# A nanobody against a serine/threonine kinase: a study in single and grouped substitutions

The target is a non-specific serine/threonine protein kinase from Eumetazoa, of which the chain studied may be a single domain. Both chains are numbered sequentially from their first residue.

Target sequence: MNDTSMGEKPRSLRFTWSMKTTSSMDPPEMMDEIKKVLDLNSCDYEQRENFLLFCCHGNPADANHVQWEMEVCKLPRLSLNGVRFKRIAGTSINFKNIASKVANELKL

Starting nanobody: QVQLQESGGGLVQAGGSLRLSCAASGSLSGFRLMTWYRQAPGKQREWVATMIGEVDPEYASSVEGRFTLSRDNAKNTVYLQMNSLKPEDTAVYYCNLKGHGQNYWGQGTQVTVSS

Predicted structure:
């Protein structure tokens, strides 16, 4: 029996990494804040799972184009939620530039 | 200002095929993400497929191998070919184009797959 009436929960990470943005905020509200900050930074995104965004920045034809994922995850050891960043495409430097800017602006 | 019009939806028996079209009133160039979503009544909107720029599409696991996303730049149109349709594919399908602060949605086209 598929029970879809329960709210979906973010997956758990065993270790916190790249988590300047831990929060006790509910995951759906965290997703809304992420989208707001992405909009403010001229990033495009699409929600591929309830707590996973695929993101990009820069012109696809340019060398500065960057693609990454942002995922709201549970951090069981801390009893908090966090935002995981994963680079998909683009240089490490370009990714760190946009990802750190987004991470620093999140009000979680 | 770009307007999007979806078409090609309808009623089809399980195992059948449909081709959805998303016609844009302007050029597709400059959009980073060309995406199809779907939403069944009472359910959350679900990502189906995305073309990133002009490169190969990505698909949700529930549709991979059955759906094919393509584009025709001369007609400013994105297509979703849906084969081997199942009743769980029943939904309103929405086209979305995003790029450089622009975010355009179509009005949706109904797909109903009967058993």
């Amino acid at each position: 029996m598929n029970d879809t009436s329960m709210g979906e929960k973010p997956r758990s990470l065993r270790f916190t990494w790249s988590m300047k943005t831990t929060s006790s905020m509910d995951p759906p509200e965290m997703m809304d804040e992420i989208k707001k900050v992405l909009d403010l930074n001229s990033c495009d995104y699409e929600q591929r799972e309830n707590f996973l965004l695929f993101c990009c920045h820069g012109n696809p034809a340019d060398a500065n184009h960057v693609q990454w994922e942002m995922e709201v995850c549970k951090l069981p050891r801390l009893s908090l939620n966090g935002v995981r960043f994963k680079r998909i495409a683009g240089t490490s430097i370009n990714f760190k530039n946009i990802a750190s800017k987004v991470a620093n602006e999140l009000k979680l | 200002q770009v307007q999007l019009q979806e078409s090609g939806g309808g009623l089809v028996q399980a195992g059948g095929s449909l081709r959805l079209s998303c016609a844009a009133s302007g050029s597709l160039s400059g959009f980073r993400l060309m995406t199809w979503y779907r939403q069944a009544p009472g359910k959350q909107r679900e990502w189906v497929a995305t073309m990133i720029g002009e490169v190969d599409p990505e698909y949700a696991s529930s549709v991979e191998g059955r759906f094919t996303l393509s584009r025709d730049n001369a007609k400013n149109t994105v297509y979703l070919q849906m084969n081997s349709l199942k009743p769980e594919d029943t939904a309103v399908y929405y086209c979305n184009l995003k790029g450089h602060g622009q975010n355009y949605w179509g009005q949706g086209t109904q797909v109903t797959v009967s058993s």

Every structure and every verdict on binding below is computed; none has been measured.

## Round 1: L33R

The first substitution replaces the binder's Leu33, in CDR1, with arginine. It is predicted to be strongly damaging, and the starting design remains the running best.

In that design Leu33 lies against the target's Asp44, Tyr45, Phe54 and Cys56. With Arg33 the model finds no placement of the binder it can trust, so there are no new contacts to compare. A likely reason is that a long, charged side chain is a poor replacement for a greasy one beside Phe54 and Cys56, even with the acidic Asp44 nearby.

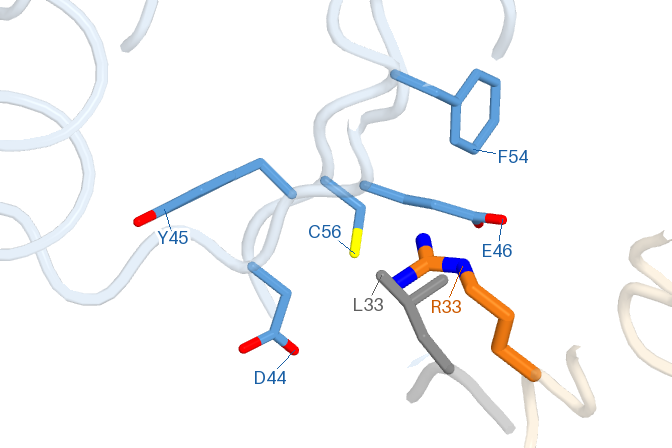
Close-up of L33R, with the old leucine in gray, the new arginine in orange and the target's Asp44, Tyr45, Glu46, Phe54 and Cys56 in blue. The close-ups each come from a single predicted structure, whose polar contacts are dashed; the text goes by what most predictions agree on, which may be fewer bonds.

## Round 2: G99K

Here the binder's Gly99, in CDR3, becomes lysine. The substitution is predicted to be tolerated: it ranks level with the running best, which is kept unchanged.

Gly99 has only a marginal contact with the target's Asp44, and Lys99 has much the same. The neighboring Lys98 of the binder gains contact with the target's Tyr45. Lysine could in principle attract Asp44, but no salt bridge appears, which may be why the added charge brings no benefit.

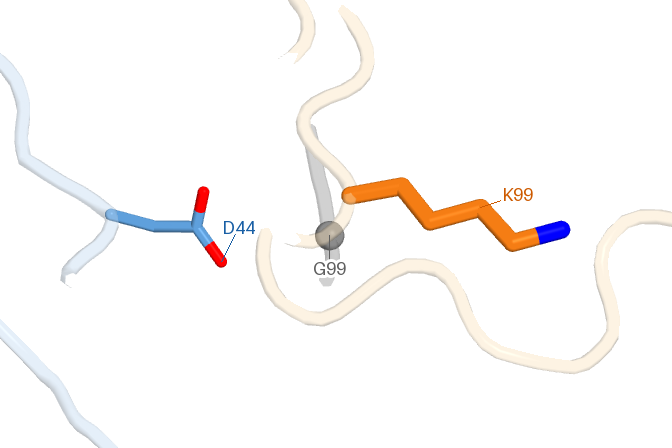
Close-up of G99K beside the target's Asp44.

## Round 3: R32K

The binder's Arg32, in CDR1, is exchanged for lysine. By the model, this variant is about as likely to bind as the running best, and Arg32 stays.

Arg32 forms a salt bridge with the target's Asp44, hydrogen-bonds to the backbone of Ser42 and Gly58, and touches Asp44, Cys56, His57, Gly58 and Pro60. Lys32 keeps the salt bridge and the contact with Pro60 but loses the rest. Since the prediction hardly moves, the retained positive charge facing Asp44 probably matters more than the wider set of contacts.

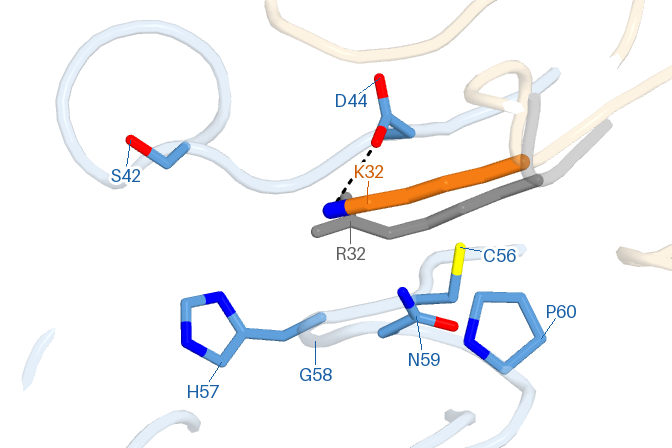
Close-up of R32K among the target's Ser42, Asp44, Cys56, His57, Gly58, Asn59 and Pro60.

## Round 4: T50M, E58P and K98R

Three substitutions arrive together: T50M and E58P in CDR2, and K98R in CDR3. The combination is far less likely to bind, by the model, and none of it is carried forward.

In the running best, Thr50 hydrogen-bonds to the target's Glu46 and rests against it, Glu58 forms a salt bridge with Arg48, and Lys98 hydrogen-bonds to the backbone of Tyr45. The variant has no dependable predicted pose. Methionine and proline cannot replace the polar and charged side chains they displace, which may contribute, but the round cannot divide the blame among the three.

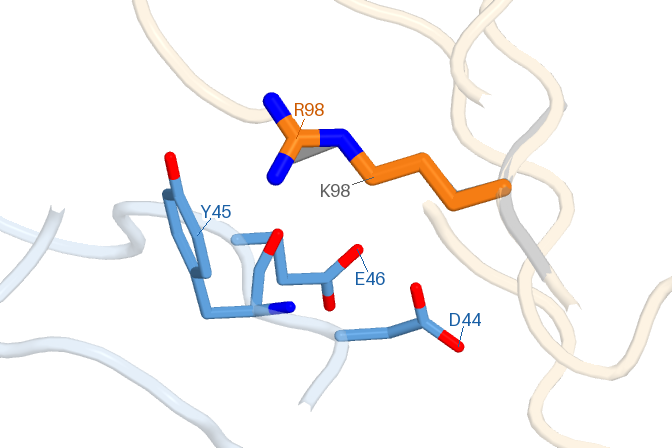
Close-up of K98R, the variant laid onto the earlier design's pose, near the target's Asp44, Tyr45 and Glu46.

## Round 5: E58S, K98R and G99Q

This round pairs E58S, in CDR2, with K98R and G99Q, in CDR3. Together they are predicted to be highly damaging, and the running best stands.

Serine has no charge with which to keep Glu58's salt bridge to the target's Arg48, a plausible part of the loss. Lys98 again gives up its place at the backbone of Tyr45, and Gly99 its slight contact with Asp44. Without a reliable pose for the variant, the individual effects stay tangled. K98R has now appeared twice, each time in company, so its own effect is unknown.

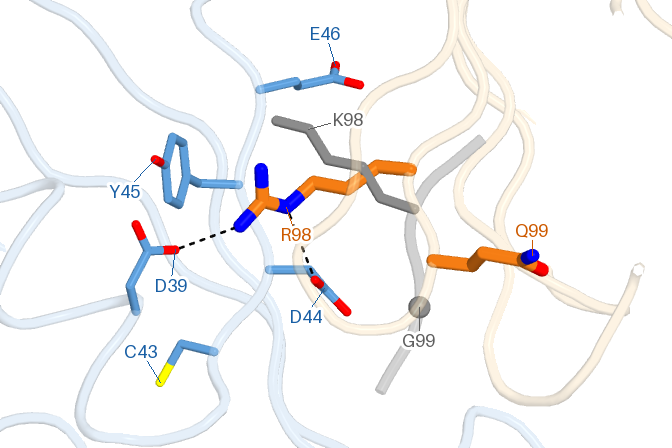
Close-up of K98R and G99Q near the target's Asp39, Cys43, Asp44, Tyr45 and Glu46.

## Round 6: G99S

Gly99 of the binder is now changed alone, to serine. The model scarcely distinguishes the result from the running best, so the substitution counts as tolerated and glycine is retained.

Ser99 still only grazes the target's Asp44. Around it, Lys98 gains contact with Tyr45, and the backbone of the binder's Gly101 gains a hydrogen bond to Asp44. These additions do not translate into a better prediction, and the contacts do not say why. Like lysine before it, serine suggests that position 99 sits at the margin of the interface.

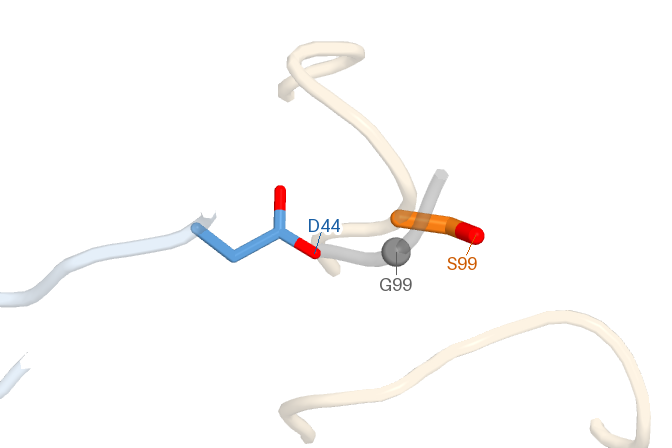
Close-up of G99S beside the target's Asp44.

## Round 7: E58D

In CDR2, the binder's Glu58 is shortened to aspartate. This variant is more likely to bind, by the model, than the running best, and it takes over that role: Asp58 is carried forward.

Glu58 has a salt bridge with the target's Arg48. Asp58 keeps it and also rests against the arginine. The two acids carry the same charge, so the gain probably comes from the shorter side chain fitting more closely against Arg48.

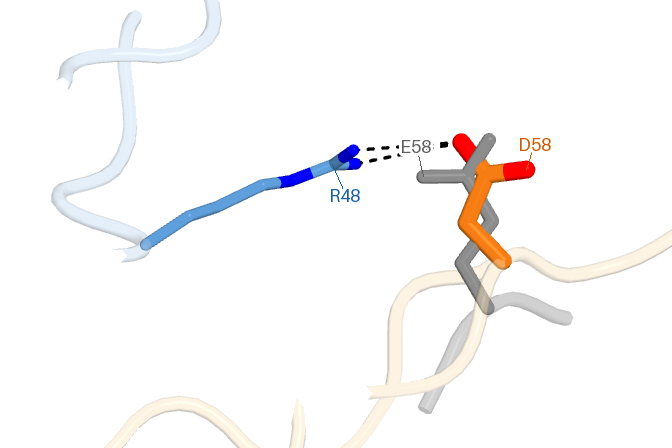
Close-up of E58D beside the target's Arg48.

## Round 8: S29K, G53I and E54G

Built on the Asp58 design, this variant combines S29K in CDR1 with G53I and E54G in CDR2. It is predicted to be severely damaging, and all three substitutions are dropped.

The old residues offer little explanation. Ser29 and Glu54 have no steady contact with the target, and Gly53 only brushes Pro60. Even so, the model cannot place the variant with any assurance. Isoleucine is much bulkier than glycine, so crowding at position 53 is one possibility, but the contacts do not settle which substitution is responsible.

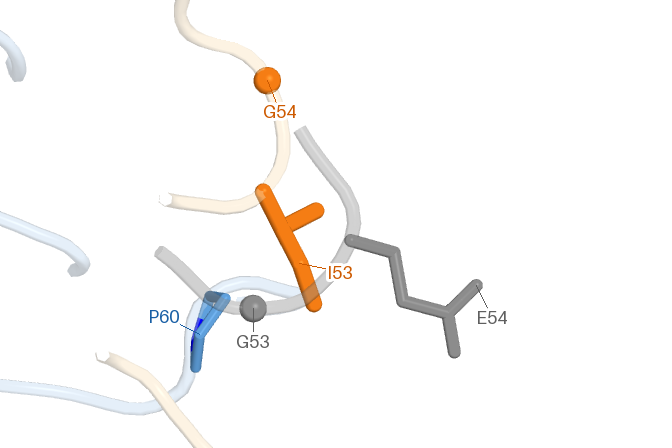
Close-up of G53I and E54G near the target's Pro60.

## Round 9: T35I

The binder's Thr35, in CDR1, becomes isoleucine. The variant is less likely to bind, by the model, and the running best keeps its threonine.

Thr35 hydrogen-bonds to the target's Glu46. Ile35 still touches Glu46, but only by packing against it. The probable cost is polarity: isoleucine's side chain cannot form a hydrogen bond, so a charged residue loses a partner and gains a greasy neighbor.

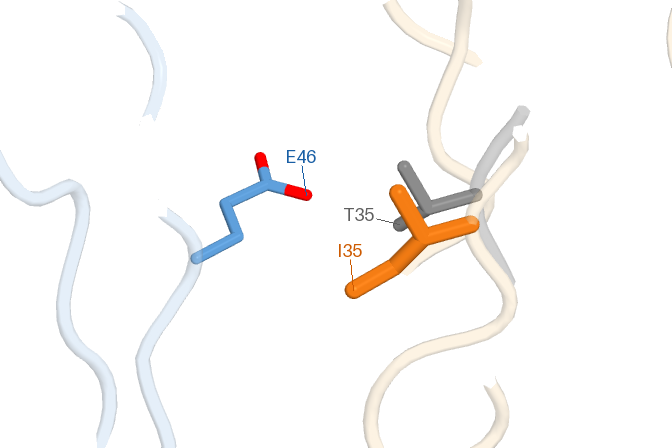
Close-up of T35I beside the target's Glu46.

## Round 10: T35K

At the same position, threonine is now replaced by lysine. The substitution is predicted to be very damaging, a larger loss than with isoleucine, and Thr35 remains.

On charge alone, lysine might look well suited to the target's Glu46. Yet the model offers no pose worth reading for the variant. Lysine is considerably longer than threonine, and the likeliest explanation is that this position has no room for it. Opposite charge, it seems, is not enough here.

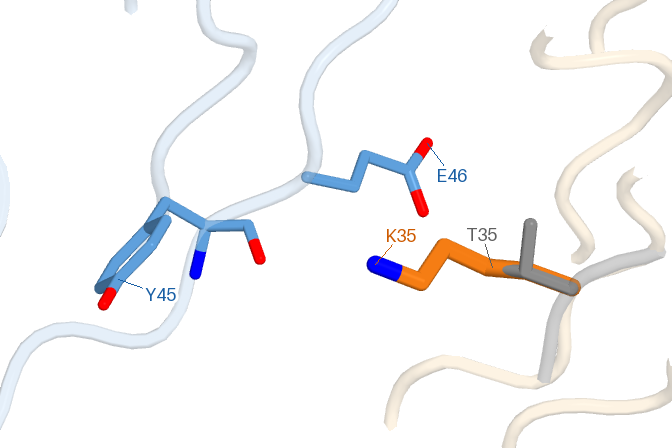
Close-up of T35K, the variant laid onto the earlier design's pose, near the target's Tyr45 and Glu46.

## Round 11: I52L

The binder's Ile52, in CDR2, is swapped for leucine, an isomer of the same size and greasiness. Despite that similarity, the change is predicted to be damaging, and isoleucine is kept.

Ile52 rests against the target's Phe54. Leu52 leaves that residue and touches Cys56, His65 and Gln67 instead, while the binder's Arg32 loses its contact with Pro60. Trading an aromatic neighbor for a partly polar set probably suits a greasy side chain less well, even though the number of neighbors rises.

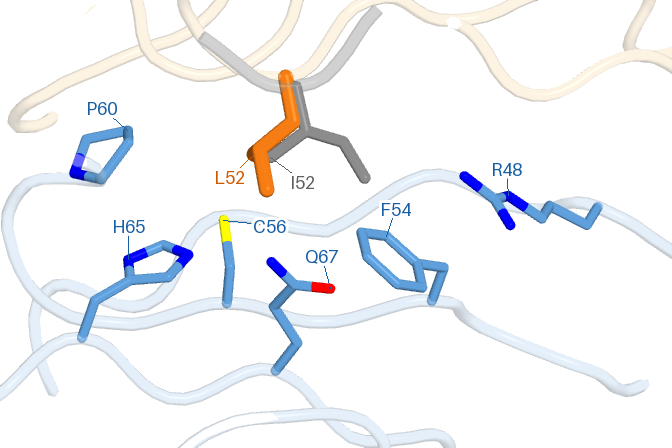
Close-up of I52L among the target's Arg48, Phe54, Cys56, Pro60, His65 and Gln67.

## Round 12: L33F

Position 33 of the binder returns, this time with phenylalanine in place of leucine. The substitution is predicted to be advantageous. Phe33 joins Asp58 in the new running best.

Leu33 touches the target's Asp44, Tyr45, Glu46 and Cys56 in the Asp58 design; Phe33 keeps all four and adds Phe54. Elsewhere on the binder, Tyr37 gains a hydrogen bond to the backbone of Gln47, Lys98 gains contact with Tyr45, and the backbone of His100 gains a hydrogen bond to Asp44. Trp47 loses a hydrogen bond to Glu46. The larger, aromatic side chain probably fills this partly greasy site better than leucine does.

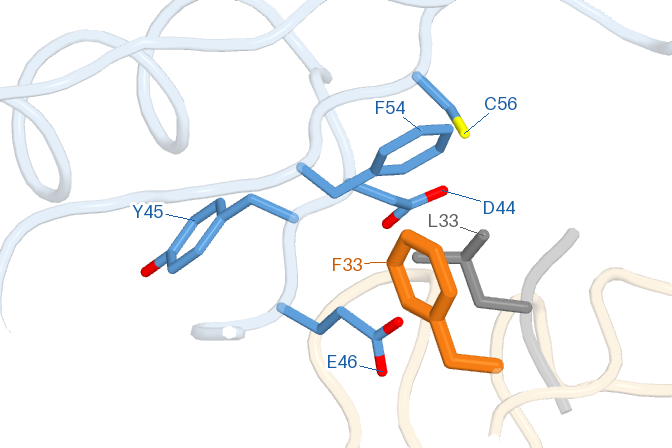
Close-up of L33F among the target's Asp44, Tyr45, Glu46, Phe54 and Cys56.

## Round 13: L28I, E54G and D56Q

This group joins L28I, in CDR1, to E54G and D56Q, in CDR2. The variant is more likely to bind, by the model, than the running best, and all three substitutions are carried forward with Phe33 and Asp58.

Only one of them changes a direct contact. Asp56 has no steady partner on the target, whereas Gln56 hydrogen-bonds to Gln67. Positions 28 and 54 have no steady contact before or after. The new bond is a reasonable candidate for the gain, but no round tests D56Q alone, so the credit belongs to the group.

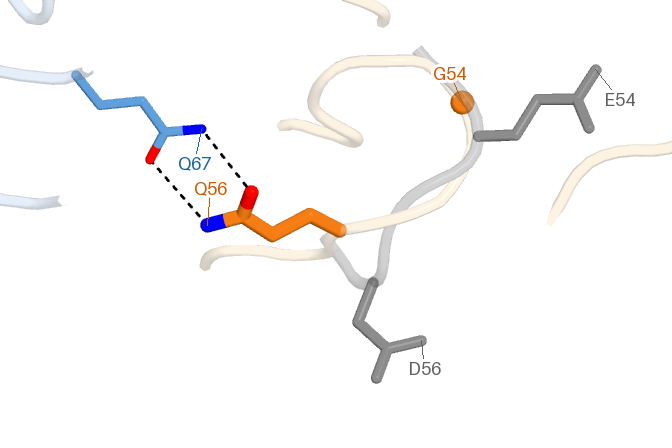
Close-up of D56Q and E54G near the target's Gln67.

## Round 14: F33G

The binder's Phe33 is cut back to glycine. The model predicts heavy damage, and the running best keeps its phenylalanine.

Phe33 touches the target's Asp44, Tyr45, Glu46, Phe54 and Cys56. Glycine has no side chain to reach any of them, and the binder no longer has a credible predicted pose. The simplest inference is that the interface needs something of real size here.

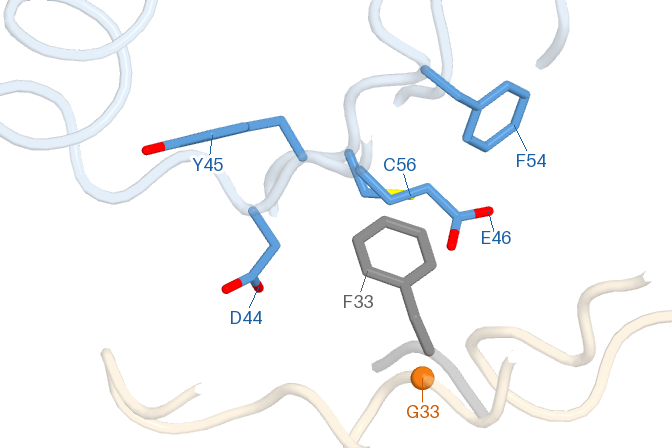
Close-up of F33G, the variant laid onto the earlier design's pose, among the target's Asp44, Tyr45, Glu46, Phe54 and Cys56.

## Round 15: T50E

The binder's Thr50, in CDR2, becomes glutamate. This variant is far less likely to bind, by the model, and threonine stays.

Here a pose can be read, and it looks busy. Glu50 forms a salt bridge with the target's Arg48, the binder's Lys98 forms one with Glu46, and Tyr37 hydrogen-bonds to Glu46. But Thr50's hydrogen bond to Glu46 is gone, and Lys98 has abandoned Tyr45. Glu50 also sits close to Glu46, and repulsion between these like charges probably outweighs the new attractions.

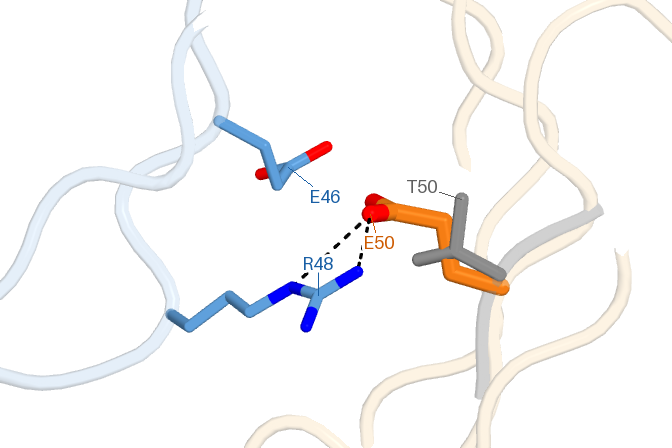
Close-up of T50E near the target's Glu46 and Arg48.

## Round 16: R32Y, D58Y and G99E

Three loops change at once: R32Y in CDR1, D58Y in CDR2 and G99E in CDR3. The combination is predicted to be profoundly damaging, and none of it is retained.

Arg32 and Asp58 supply salt bridges to the target's Asp44 and Arg48, and tyrosine carries no charge to maintain either. Losing both is a plausible cause. Glu99 would also bring negative charge toward Asp44. As the variant lacks a trustworthy pose, these influences cannot be separated.

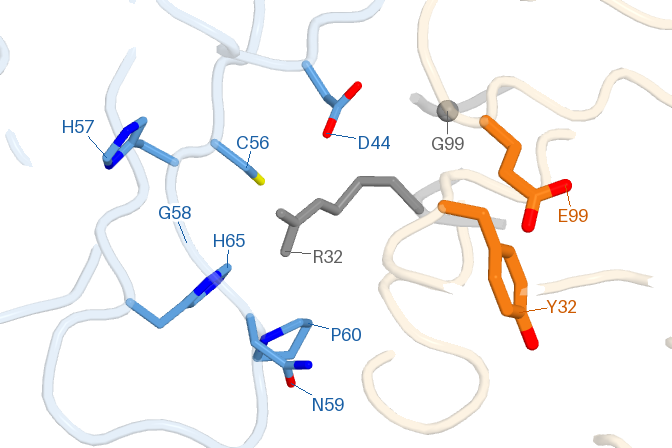
Close-up of R32Y and G99E among the target's Asp44, Cys56, His57, Gly58, Asn59, Pro60 and His65.

## Round 17: F33I, D58E and K98E

This variant combines F33I in CDR1, D58E in CDR2 and K98E in CDR3. It is far less likely to bind than the running best, by the model, which therefore does not change.

D58E merely restores the starting residue, which can still pair with the target's Arg48. F33I gives up an aromatic ring, and K98E reverses the charge of a side chain that hydrogen-bonds to the backbone of Tyr45 and rests against that residue. The charge reversal may weigh heavily, but with no solid pose and no single-substitution test, this remains a guess.

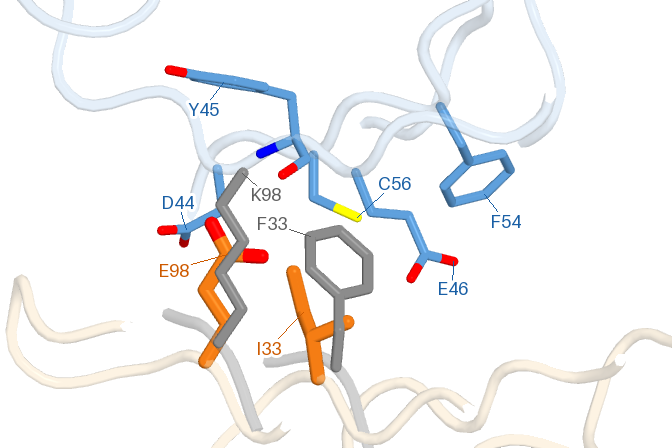
Close-up of F33I and K98E, the variant laid onto the earlier design's pose, near the target's Asp44, Tyr45, Glu46, Phe54 and Cys56.

## Round 18: G101P

The binder's Gly101, in CDR3, is replaced with proline. The substitution is predicted to be tolerated, with no real change from the running best, and glycine is kept.

Neither residue has a steady contact with the target. The binder's His100, next door, gains contact with Asp39, without a matching gain in the prediction. Position 101 probably has little influence because it takes so little part in the interface.

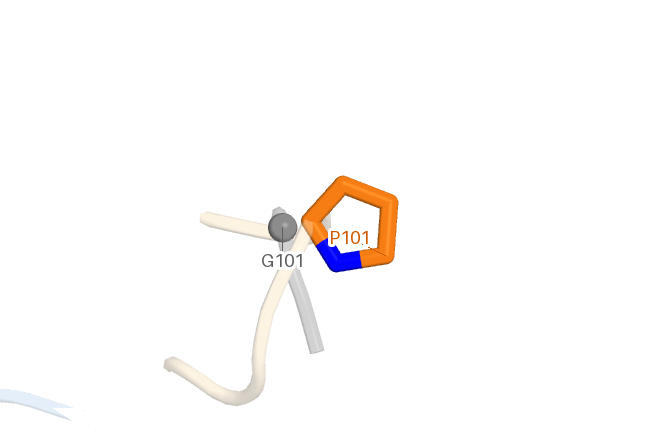
Close-up of G101P, with no target residue near enough to be drawn.

## Round 19: F33L, I52L and G99Y

The binder takes F33L in CDR1, I52L in CDR2 and G99Y in CDR3. Together they are predicted to be gravely damaging, and the running best is unchanged.

F33L brings back the starting residue, and I52L, tried alone in an earlier background, is predicted to be damaging. Both alter greasy side chains that meet the target's Phe54, a plausible source of trouble. Tyr99 adds bulk where glycine only skims Asp44. The model gives no firm pose, so the size of the loss cannot be assigned to any one of them.

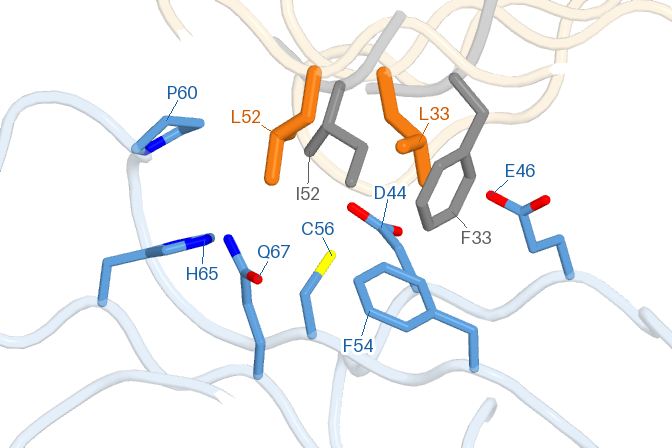
Close-up of F33L and I52L among the target's Asp44, Glu46, Phe54, Cys56, Pro60, His65 and Gln67.

## The final design

The best design overall is the one reached with L28I, E54G and D56Q, added to L33F and E58D. It is predicted to be a far likelier binder than the starting nanobody.

Final nanobody: QVQLQESGGGLVQAGGSLRLSCAASGSISGFRFMTWYRQAPGKQREWVATMIGGVQPDYASSVEGRFTLSRDNAKNTVYLQMNSLKPEDTAVYYCNLKGHGQNYWGQGTQVTVSS

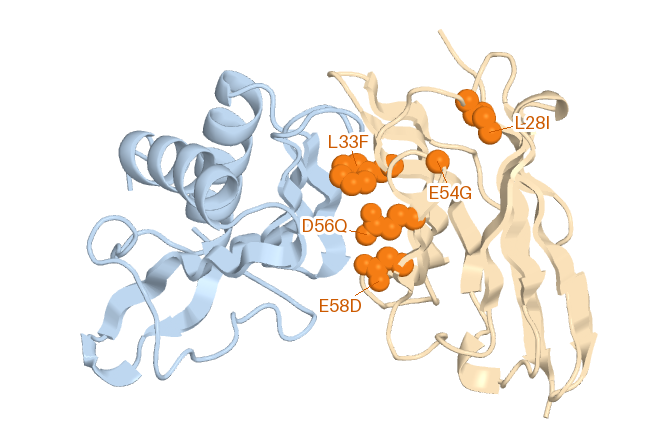
The whole final complex, with the target in pale blue, the binder in pale orange and the side chains that differ from the start as orange spheres.

## What this target wants from a binder

The predictions favor a binder that sets a greasy center among well-matched polar and charged contacts. At the center is position 33, where they favor phenylalanine against the target's Tyr45, Phe54 and Cys56. Leucine serves in the starting design, but arginine and glycine, each tried alone, are strongly disfavored. Isoleucine at position 52 supports this center by meeting Phe54; leucine is a poorer choice there.

Around it, charge needs careful matching. Position 58 favors a short acid, aspartate, facing the target's Arg48. Position 32 favors a positive charge facing Asp44, and arginine and lysine are predicted to do about equally well. Near Glu46, the small, polar threonines at positions 35 and 50 are favored. Isoleucine or lysine at 35, and glutamate at 50, are all predicted to cost binding, so neither greasiness nor added charge is a safe substitute.

Other preferences are less certain. Lysine at position 98 has a consistent role at Tyr45, but its replacements were tried only in groups. Glutamine at 56 gains a bond to Gln67, though its benefit is not isolated from L28I and E54G. Positions 99 and 101 look permissive: lysine or serine at the first and proline at the second change little, although larger or acidic residues at 99 appear only in failing groups.

What the predictions advise against is emptying position 33, placing negative charge beside Glu46, and assuming that more contacts mean better binding.